# Designing a minibinder for a bacterial L,D-transpeptidase domain

The target is a bacterial L,D-TPase catalytic domain-containing protein.

Target sequence: MRCALGKGGVIASADKREGDLRSPLGMWPVRYVWYRPDRLPVPETVLPVKALSPDDGWCDDVESDLYNLPIKRPFVGSHETLWRDDHVYDLIVVLGHNDDPPVKGLGSAIFLHLAREDYSGTEGCVALSLDHLRELLKTADAETYIEIVV

Starting binder sequence: MVKVRAGKATPDVRLLFKLIRLLRKMGKMVEEAEKLIVMPPEEGLRKGEKVLKEGYEKLSPEVKRVFREEYEAMKREMRRQIRRLRRKLRRAQ

Predicted structure:
């Protein structure tokens, strides 16, 4: 399926580091879904679903004990804001990359999310069209994984 | 060309995901464990037993006590799954 990947291309998961702008090769379980309730209807999925709020963020601070975990803003430390002005985080699927527990510095915030119109590269996430992401979510469950391969 | 696709985890793949979680909690051999997930399932599980043992043996005695039950349970589950795969392969012949 058509997608955008990290601007730096792909990388073996063992070599991935925070800030490398690369998407990790491998098989990544799907975990749960965030969506913009002001922009989209509740996704059709059996996966757990959370509605985004303006104060939702995601910690990417390599020195934080909350590294690669969701957080609430204001937050002391480096983090992403999930409530964006653009549309790329209108629908997010959290993947099981460097989670449960996270290891500091080995990569954070590897999601499926929406592609820009030009499919420009991401900072490491996998970006899909809204239609493709919706089709994935209709059939995805706790046994589903995303595979990134050469 | 890089490809992205969705798949469903077989029992073998689910067990490898559990192994990765345990090794992450132990803080040992995580990079080696992540390489196993893209191998053929039987090979991944066989190598997984080695990786699990190596990770456990690198723990201090105190930490070994913390993980002993989980380690032994994972070993048993991996062996059981390897036997199941071998039986399926023989019947398919």
């Amino acid at each position: 399926m058509r997608c955008a990947l990290g601007k730096g291309g792909v990388i073996a998961s063992a070599d991935k580091r925070e800030g490398d702008l690369r998407s990790p090769l491998g098989m990544w379980p799907v975990r749960y879904v965030w969506y913009r309730p002001d922009r989209l209807p509740v996704p059709e999925t059996v996966l757990p679903v959370k509605a985004l709020s303006p104060d939702d963020g995601w910690c990417d601070d390599v020195e934080s004990d909350l590294y690669n975990l969701p957080i609430k803003r204001p937050f002391v430390g480096s983090h992403e804001t999930l409530w964006r002005d653009d549309h790329v985080y209108d629908l997010i699927v959290v993947l099981g990359h460097n989670d449960d527990p996270p290891v500091k510095g080995l990569g954070s915030a590897i999601f499926l999310h929406l592609a820009r119109e030009d499919y420009s590269g991401t900072e490491g996430c996998v970006a899909l069209s809204l239609d493709h992401l919706r089709e994935l979510l209709k059939t995805a469950d706790a046994e589903t994984y995303i595979e990134i391969v050469v | 060309m890089v490809k992205v696709r969705a798949g469903k985890a077989t029992p073998d793949v689910r067990l490898l995901f559990k192994l990765i979680r345990l090794l992450r909690k132990m803080g040992k051999m995580v990079e080696e464990a992540e390489k196993l997930i893209v191998m053929p399932p039987e090979e991944g599980l066989r190598k997984g037993e080695k990786v699990l043992k190596e990770g456990y043996e690198k723990l201090s005695p105190e930490v070994k006590r913390v993980f002993r039950e989980e380690y032994e349970a994972m070993k048993r589950e991996m062996r059981r799954q390897i036997r199941r795969l071998r039986r399926k392969l023989r019947r398919a012949q």

All structures and outcomes here are computed predictions, not measurements, and real binding may differ.

## The binder's strand and first helix

Binder Ala9 makes a backbone hydrogen bond with target Glu143 and rests on target Tyr145, while binder Ile37 lies against target Met27. What do p.Ala9Leu and p.Ile37Ala do to binding?

They greatly weaken predicted binding, and the variant has no reliable placement on the target. Leucine may crowd the loop, or alanine may leave Met27 poorly covered. The starting design remains the parent, the best design so far, on which each variant is built.

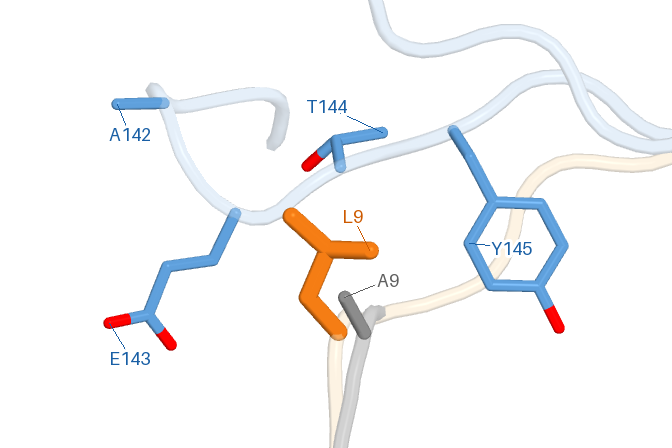
The site of p.Ala9Leu, with the old side chain in gray, the new one in orange, and target Ala142 to Tyr145 in blue. These views use one predicted model apiece and draw its polar contacts as dashes; the discussion ignores those that don't recur across predictions.

Binder Arg21 lies against target Asp100 and forms a salt bridge with it. Will p.Arg21Val let the binder engage the target more strongly?

No, much less strongly in the prediction, which finds no convincing complex. A branched, nonpolar valine is probably a poor neighbor for aspartate, and it is also unfavorable in a helix. The parent stays.

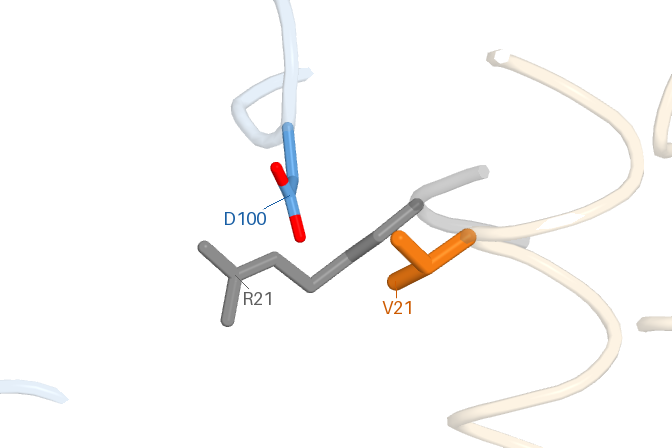
The edit p.Arg21Val beside target Asp100.

Binder Arg5 pairs with target Glu147 through both backbone and charge. Binder Arg24 hydrogen-bonds to target Asn98 and the backbone of Asp99 and Pro101. How do p.Arg5Lys and p.Arg24Lys change affinity?

They probably lower it a great deal, and the modelled placement becomes uncertain. Lysine keeps the charge but lacks arginine's broad hydrogen-bonding group, which may matter at position 24, although neither edit is isolated. Both are dropped.

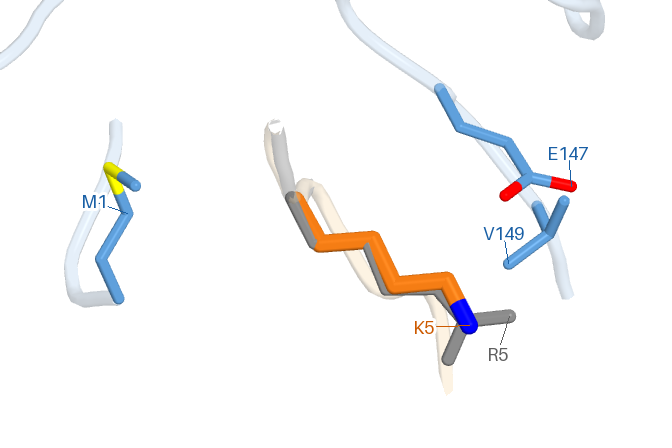
The edit p.Arg5Lys with target Met1, Glu147 and Val149.

Binder Ala6 only grazes target Leu136 and Thr144 to Ile146. Binder Arg24 holds the target's Asn98 loop, and binder Glu31 meets target Ala14 and pairs with Arg17. What follows for binding from p.Ala6Val, p.Arg24Tyr and p.Glu31Asp?

Decline, predicted to be steep, with no dependable docking. Tyrosine probably cannot reproduce arginine's bonds to the loop, and aspartate has less reach than glutamate, but the blame cannot be divided. The parent is unchanged.

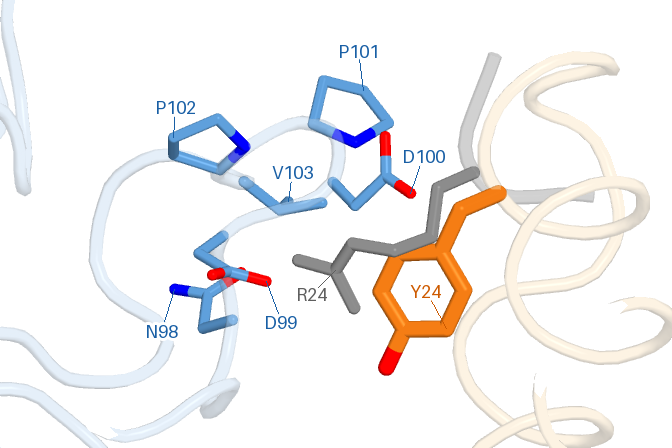
The edit p.Arg24Tyr beside the target loop from Asn98 to Val103.

## The paired strands and their surroundings

Binder Arg5 pairs with target Glu147, and binder Ala9 sits against target Glu143 and Tyr145. With p.Arg5Gln and p.Ala9Leu in place, what happens to binding?

Predicted binding decreases sharply, and no arrangement is trustworthy. Leucine at position 9 now appears in another poor variant, which makes it a suspect without proving the case. Neither edit is kept.

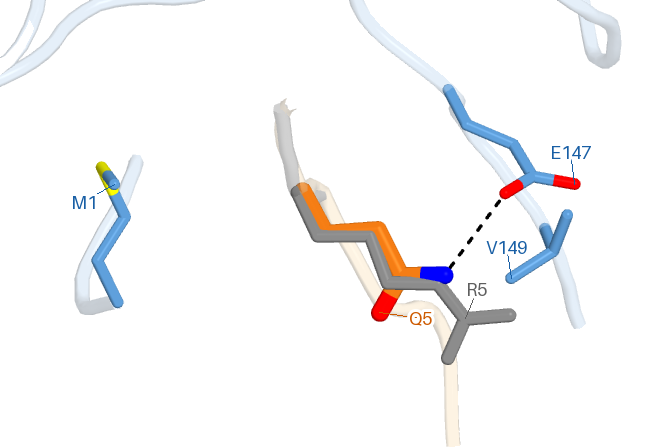
The edit p.Arg5Gln with target Met1, Glu147 and Val149.

Binder Ala9 bonds to the backbone of target Glu143, while binder Glu34 just brushes target Ser13. Do p.Ala9Asn and p.Glu34Pro reduce binding?

Yes, the model reduces it greatly and cannot place the binder with confidence. Position 9 may need a small residue, though proline could equally disrupt the first helix by removing a backbone hydrogen-bond donor. The parent stands.

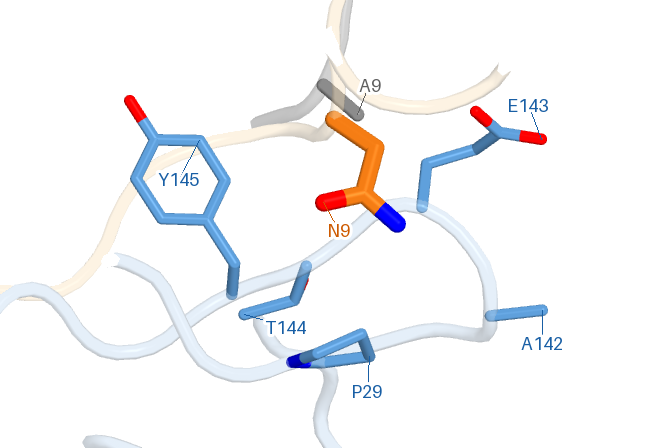
The edit p.Ala9Asn with target Pro29 and Ala142 to Tyr145.

Binder Lys8 forms a salt bridge with target Asp141 and hydrogen bonds with Thr144 and the Thr139 backbone. Binder Phe17 covers target Met27 and Pro29, and binder Lys35 grazes target Ala14. What do p.Lys8Phe, p.Phe17Leu and p.Lys35Asp do to binding?

They weaken it greatly in the prediction, leaving no credible complex. Phenylalanine cannot hydrogen-bond through its side chain, leucine offers less surface than a ring, and aspartate reverses a charge. Any of these could contribute, and all are discarded.

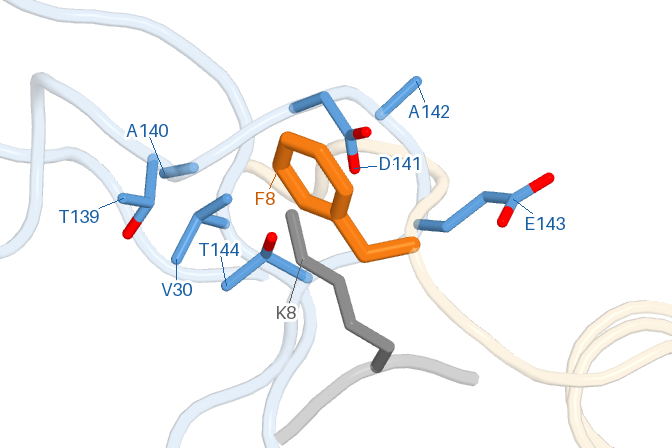
The edit p.Lys8Phe, overlaid on the parent's pose, with target Val30 and Thr139 to Thr144.

Binder Ala6 lies at the fringe of target Leu136, while binder Gly27 and Gln81 have no lasting contact with the target. Will p.Ala6Val, p.Gly27Ile and p.Gln81Arg let the binder engage more strongly?

Yes, it is predicted to engage far more strongly, and this variant becomes the parent. Binder Val6 presses on target Leu136, Ile27 meets target Val103, and Arg81 hydrogen-bonds to the backbone of target Lys104. Binder Val13 and Phe17 also gain target Tyr145, though binder Arg24 loses its hydrogen bond to target Asn98.

Filling gaps beside nonpolar target residues probably helps, and replacing glycine may steady the helix. No edit earns sole credit, and p.Ala6Val also appeared in an earlier, poor variant.

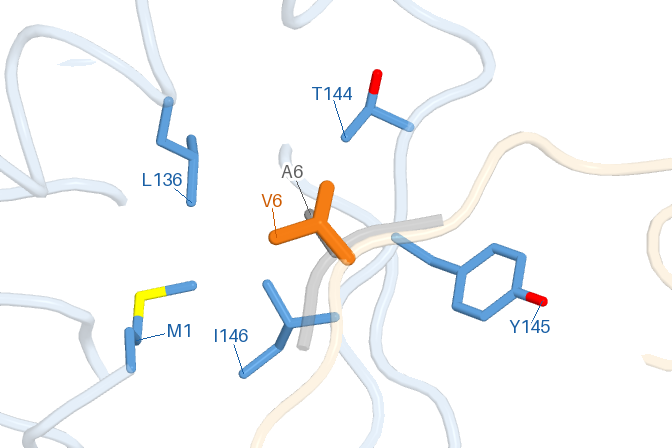
The edit p.Ala6Val with target Met1, Leu136 and Thr144 to Ile146.

## The helices and the surface around target Met27

Binder Leu16 makes only glancing contact with target Met27. How does p.Leu16Ala change affinity?

It probably raises it, and the edit joins the parent. Ala16 has no steady target contact, but binder Val66 and Phe67 now reach target Met27. Removing bulk may let the third helix settle closer. The predicted gain comes even though binder Lys28 loses a hydrogen bond to target Pro102 and binder Glu77 loses a salt bridge to target Arg17.

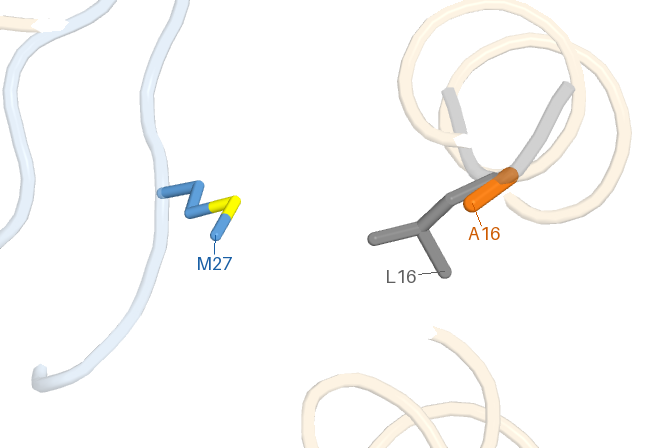
The edit p.Leu16Ala beside target Met27.

Binder Val13 nestles against target Met27 and Tyr145. Binder Glu31 now lies along target Lys104 and bonds to its backbone. What is the consequence of p.Val13Thr and p.Glu31Pro for binding?

Decline, and a large one in the model. Thr13 only skims Met27, and Pro31 makes no lasting contact. A hydroxyl probably suits this nonpolar patch poorly, and proline may distort the helix. The parent keeps its original residues.

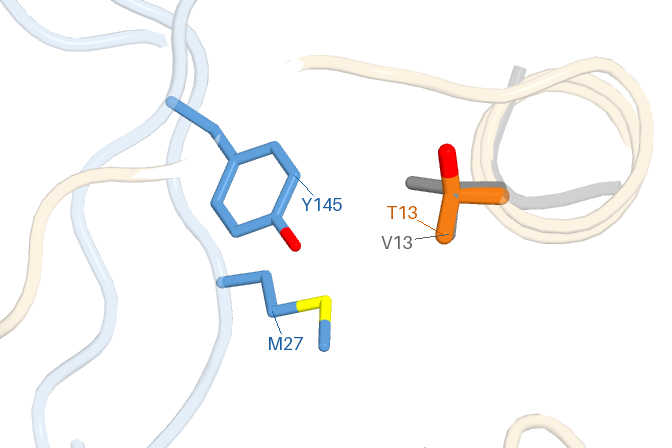
The edit p.Val13Thr with target Met27 and Tyr145.

Binder Val2 touches target Leu5 and Val10, Lys8 bonds to target Thr139, Asp141 and Thr144, and Phe17 covers target Met27, Pro29 and Tyr145. With p.Val2Lys, p.Lys8Tyr and p.Phe17Trp, what happens to binding?

Predicted binding stays put, so the parent does too. Binder Lys2 pairs with the backbone of target Cys3, and Tyr8 hydrogen-bonds to target Asp141. Binder Trp17 keeps target Pro29 and Tyr145 and bonds to the Met27 backbone. The strand's tip shifts, with binder Val4 gaining a backbone bond to target Met1 as binder Lys3 loses one to target Val149. Gains and losses seem to cancel.

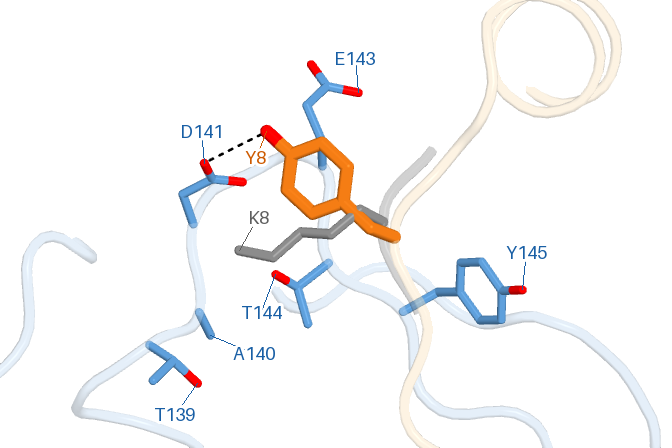
The edit p.Lys8Tyr with target Thr139 to Asp141 and Glu143 to Tyr145.

Binder Ile20 has no steady target contact, and binder Ala73 rests against target Ala14. Do p.Ile20Met and p.Ala73Gly reduce binding?

No, they increase predicted binding, and both enter the parent. Met20 still stays off the target, and Gly73 scarcely meets Ala14. Elsewhere, binder Lys8 gains target Glu143, Lys28 regains the target Pro102 backbone, and Glu70 reaches target Trp28. The edited residues' own contacts do not explain the gain, so a small repositioning of the helices may be responsible.

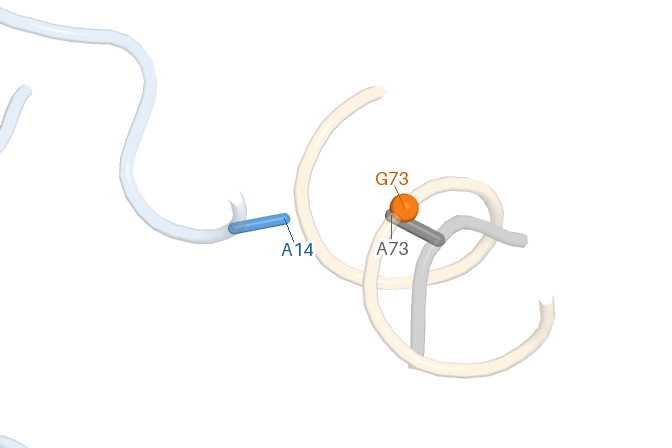
The edit p.Ala73Gly beside target Ala14.

## Contacts with the target's loops and short helix

Binder Lys25 and Lys28 both lean on target Pro101, and Lys28 also bonds to the Pro102 backbone. Binder Val66 touches target Met27. What do p.Lys25Pro, p.Lys28Val and p.Val66Ala do to binding?

They weaken modelled binding and are not kept. Pro25 and Val28 still touch Pro101, but the bond to Pro102 is gone and Ala66 hardly reaches Met27. Binder Arg24 and Glu31 also lose polar links to target Asp99 and Lys104, respectively. A proline in the helix may unsettle its fit along this loop, though the shorter side chains could matter as much.

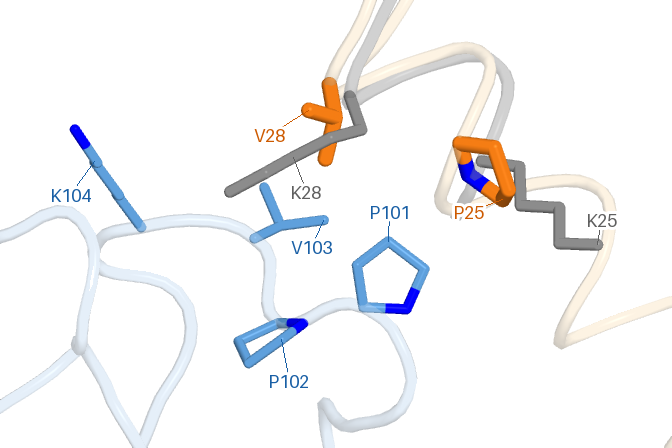
The edits p.Lys28Val and p.Lys25Pro with target Pro101 to Lys104.

Binder Arg14 forms a salt bridge with target Glu143. Binder Glu69 touches target Ala12 and sits near the like charge of target Asp15. Will p.Arg14Gln and p.Glu69Gln let the binder engage more strongly?

No, about as strongly, by prediction. Gln14 gives up the salt bridge, while Gln69 removes the repulsion and hydrogen-bonds to the backbone of target Ser13 and Ala14. These effects may offset each other, and the parent stays.

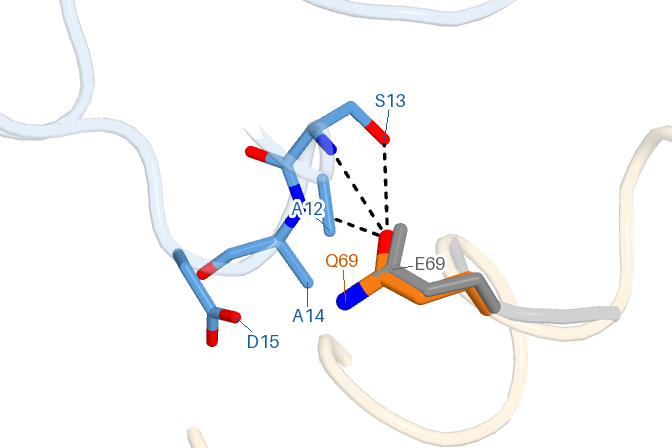
The edit p.Glu69Gln with target Ala12 to Asp15.

## The strand's side chains and the third helix

Binder Arg5 has its backbone bond and salt bridge to target Glu147, and now also touches target Val149. How does p.Arg5Gly change affinity?

It probably leaves it unchanged, and the edit is not adopted. Gly5 keeps only the backbone bond, which appears to be enough in this parent. That suggests the earlier variants edited here suffered from their companion edits, or from a more fragile parent.

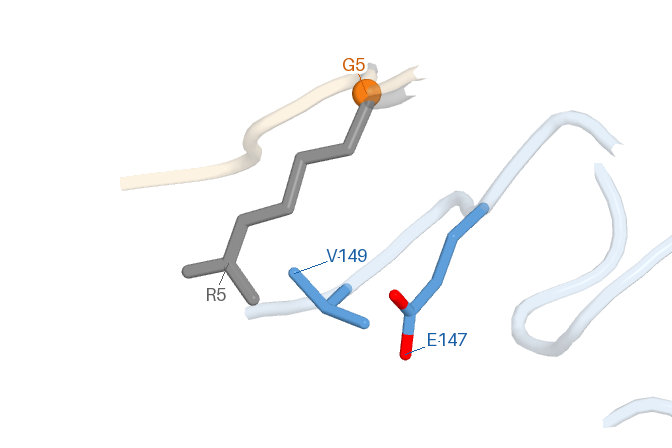
The edit p.Arg5Gly with target Glu147 and Val149.

Binder Arg21 holds target Asp100 through packing, a salt bridge and a hydrogen bond to its backbone. Binder Met74 lies against target Ala14 and Leu106. What is the binding consequence of p.Arg21Ser and p.Met74Arg?

None to speak of is predicted, and the parent remains. Ser21 keeps the bond to Asp100's backbone. Arg74 retains Leu106 and bonds to the backbone of target Ser13 and Ala14, but approaches the like charge of target Arg17. Serine may be tolerated where valine was not because it is polar, although the different parent and companion edit cloud the comparison.

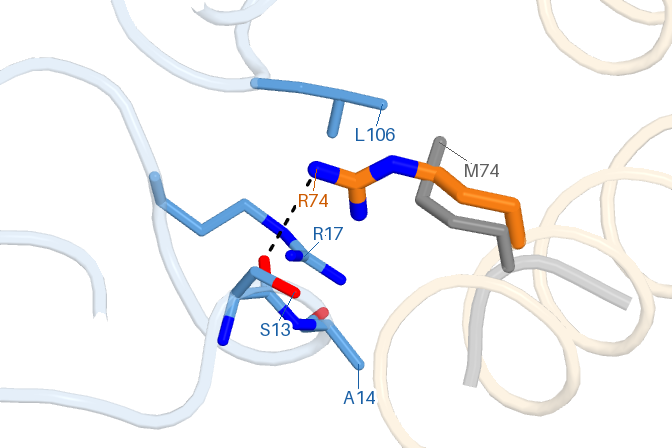
The edit p.Met74Arg with target Ser13, Ala14, Arg17 and Leu106.

Binder Val6 touches target Leu136, Ile27 touches target Val103, and Glu69 sits by target Ala12 and Asp15. With p.Val6Ile, p.Ile27Val and p.Glu69Pro, what happens to binding?

Expected binding holds level, so nothing is carried forward. Binder Ile6 keeps Leu136 and adds target Met1, Val27 keeps Val103, and Pro69 only grazes target Ala14. Either branched side chain seems to serve at positions 6 and 27.

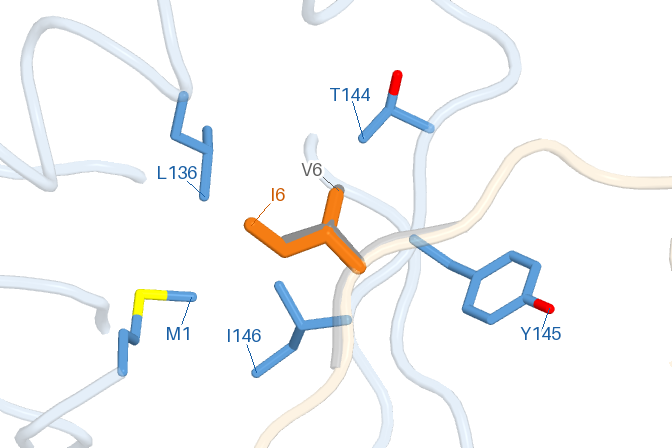
The edit p.Val6Ile with target Met1, Leu136 and Thr144 to Ile146.

Binder Val4 fits against target Cys3 and Val126. Does p.Val4Ile reduce binding?

No, predicted binding holds, and the parent is retained. Ile4 keeps these neighbors and adds target Ile148. The site seems to have room for the extra carbon without rewarding it.

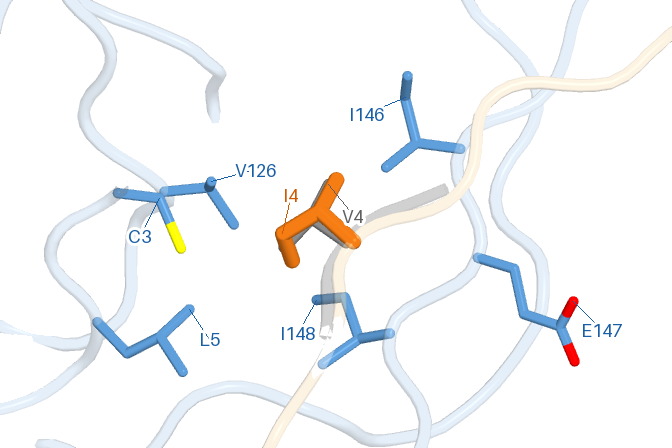
The edit p.Val4Ile with target Cys3, Leu5, Val126 and Ile146 to Ile148.

## What this target asks of a binder

The best design carries p.Ala6Val, p.Leu16Ala, p.Ile20Met, p.Gly27Ile, p.Ala73Gly and p.Gln81Arg. It is predicted to bind far better than the start, with a confidently modelled interface.

Final binder sequence: MVKVRVGKATPDVRLAFKLMRLLRKMIKMVEEAEKLIVMPPEEGLRKGEKVLKEGYEKLSPEVKRVFREEYEGMKREMRRRIRRLRRKLRRAQ

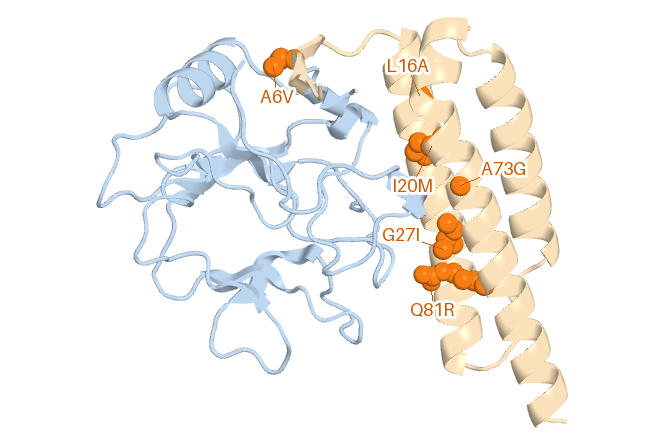
The final complex, with the target in pale blue, the binder in pale orange, and side chains that differ from the start as orange spheres.

The predictions favor a binder strand whose residues 3, 5, 7 and 9 pair through the backbone with target Val149, Glu147, Tyr145 and Glu143. Valine or isoleucine suits binder positions 4 and 6, facing target Val126 and Leu136. A hydrogen-bond donor at position 8 suits target Asp141, while the side chain at 5 appears dispensable in the improved design.

On the helices, the predictions favor nonpolar cover for target Met27, Pro29 and Tyr145, supplied by binder Val13, an aromatic residue at 17, Val66 and Phe67, with a small residue at 16 apparently making room. Along the target loop from Asn98 to Lys104, they favor a branched nonpolar residue at binder position 27, a polar one at 21, and the long polar side chains of Arg24, Lys28, Glu31 and Arg81.

They argue against valine at binder position 21. More tentatively, since these edits never came alone, they discourage enlarging Ala9, making position 13 polar, replacing Arg24, or putting proline in the first helix.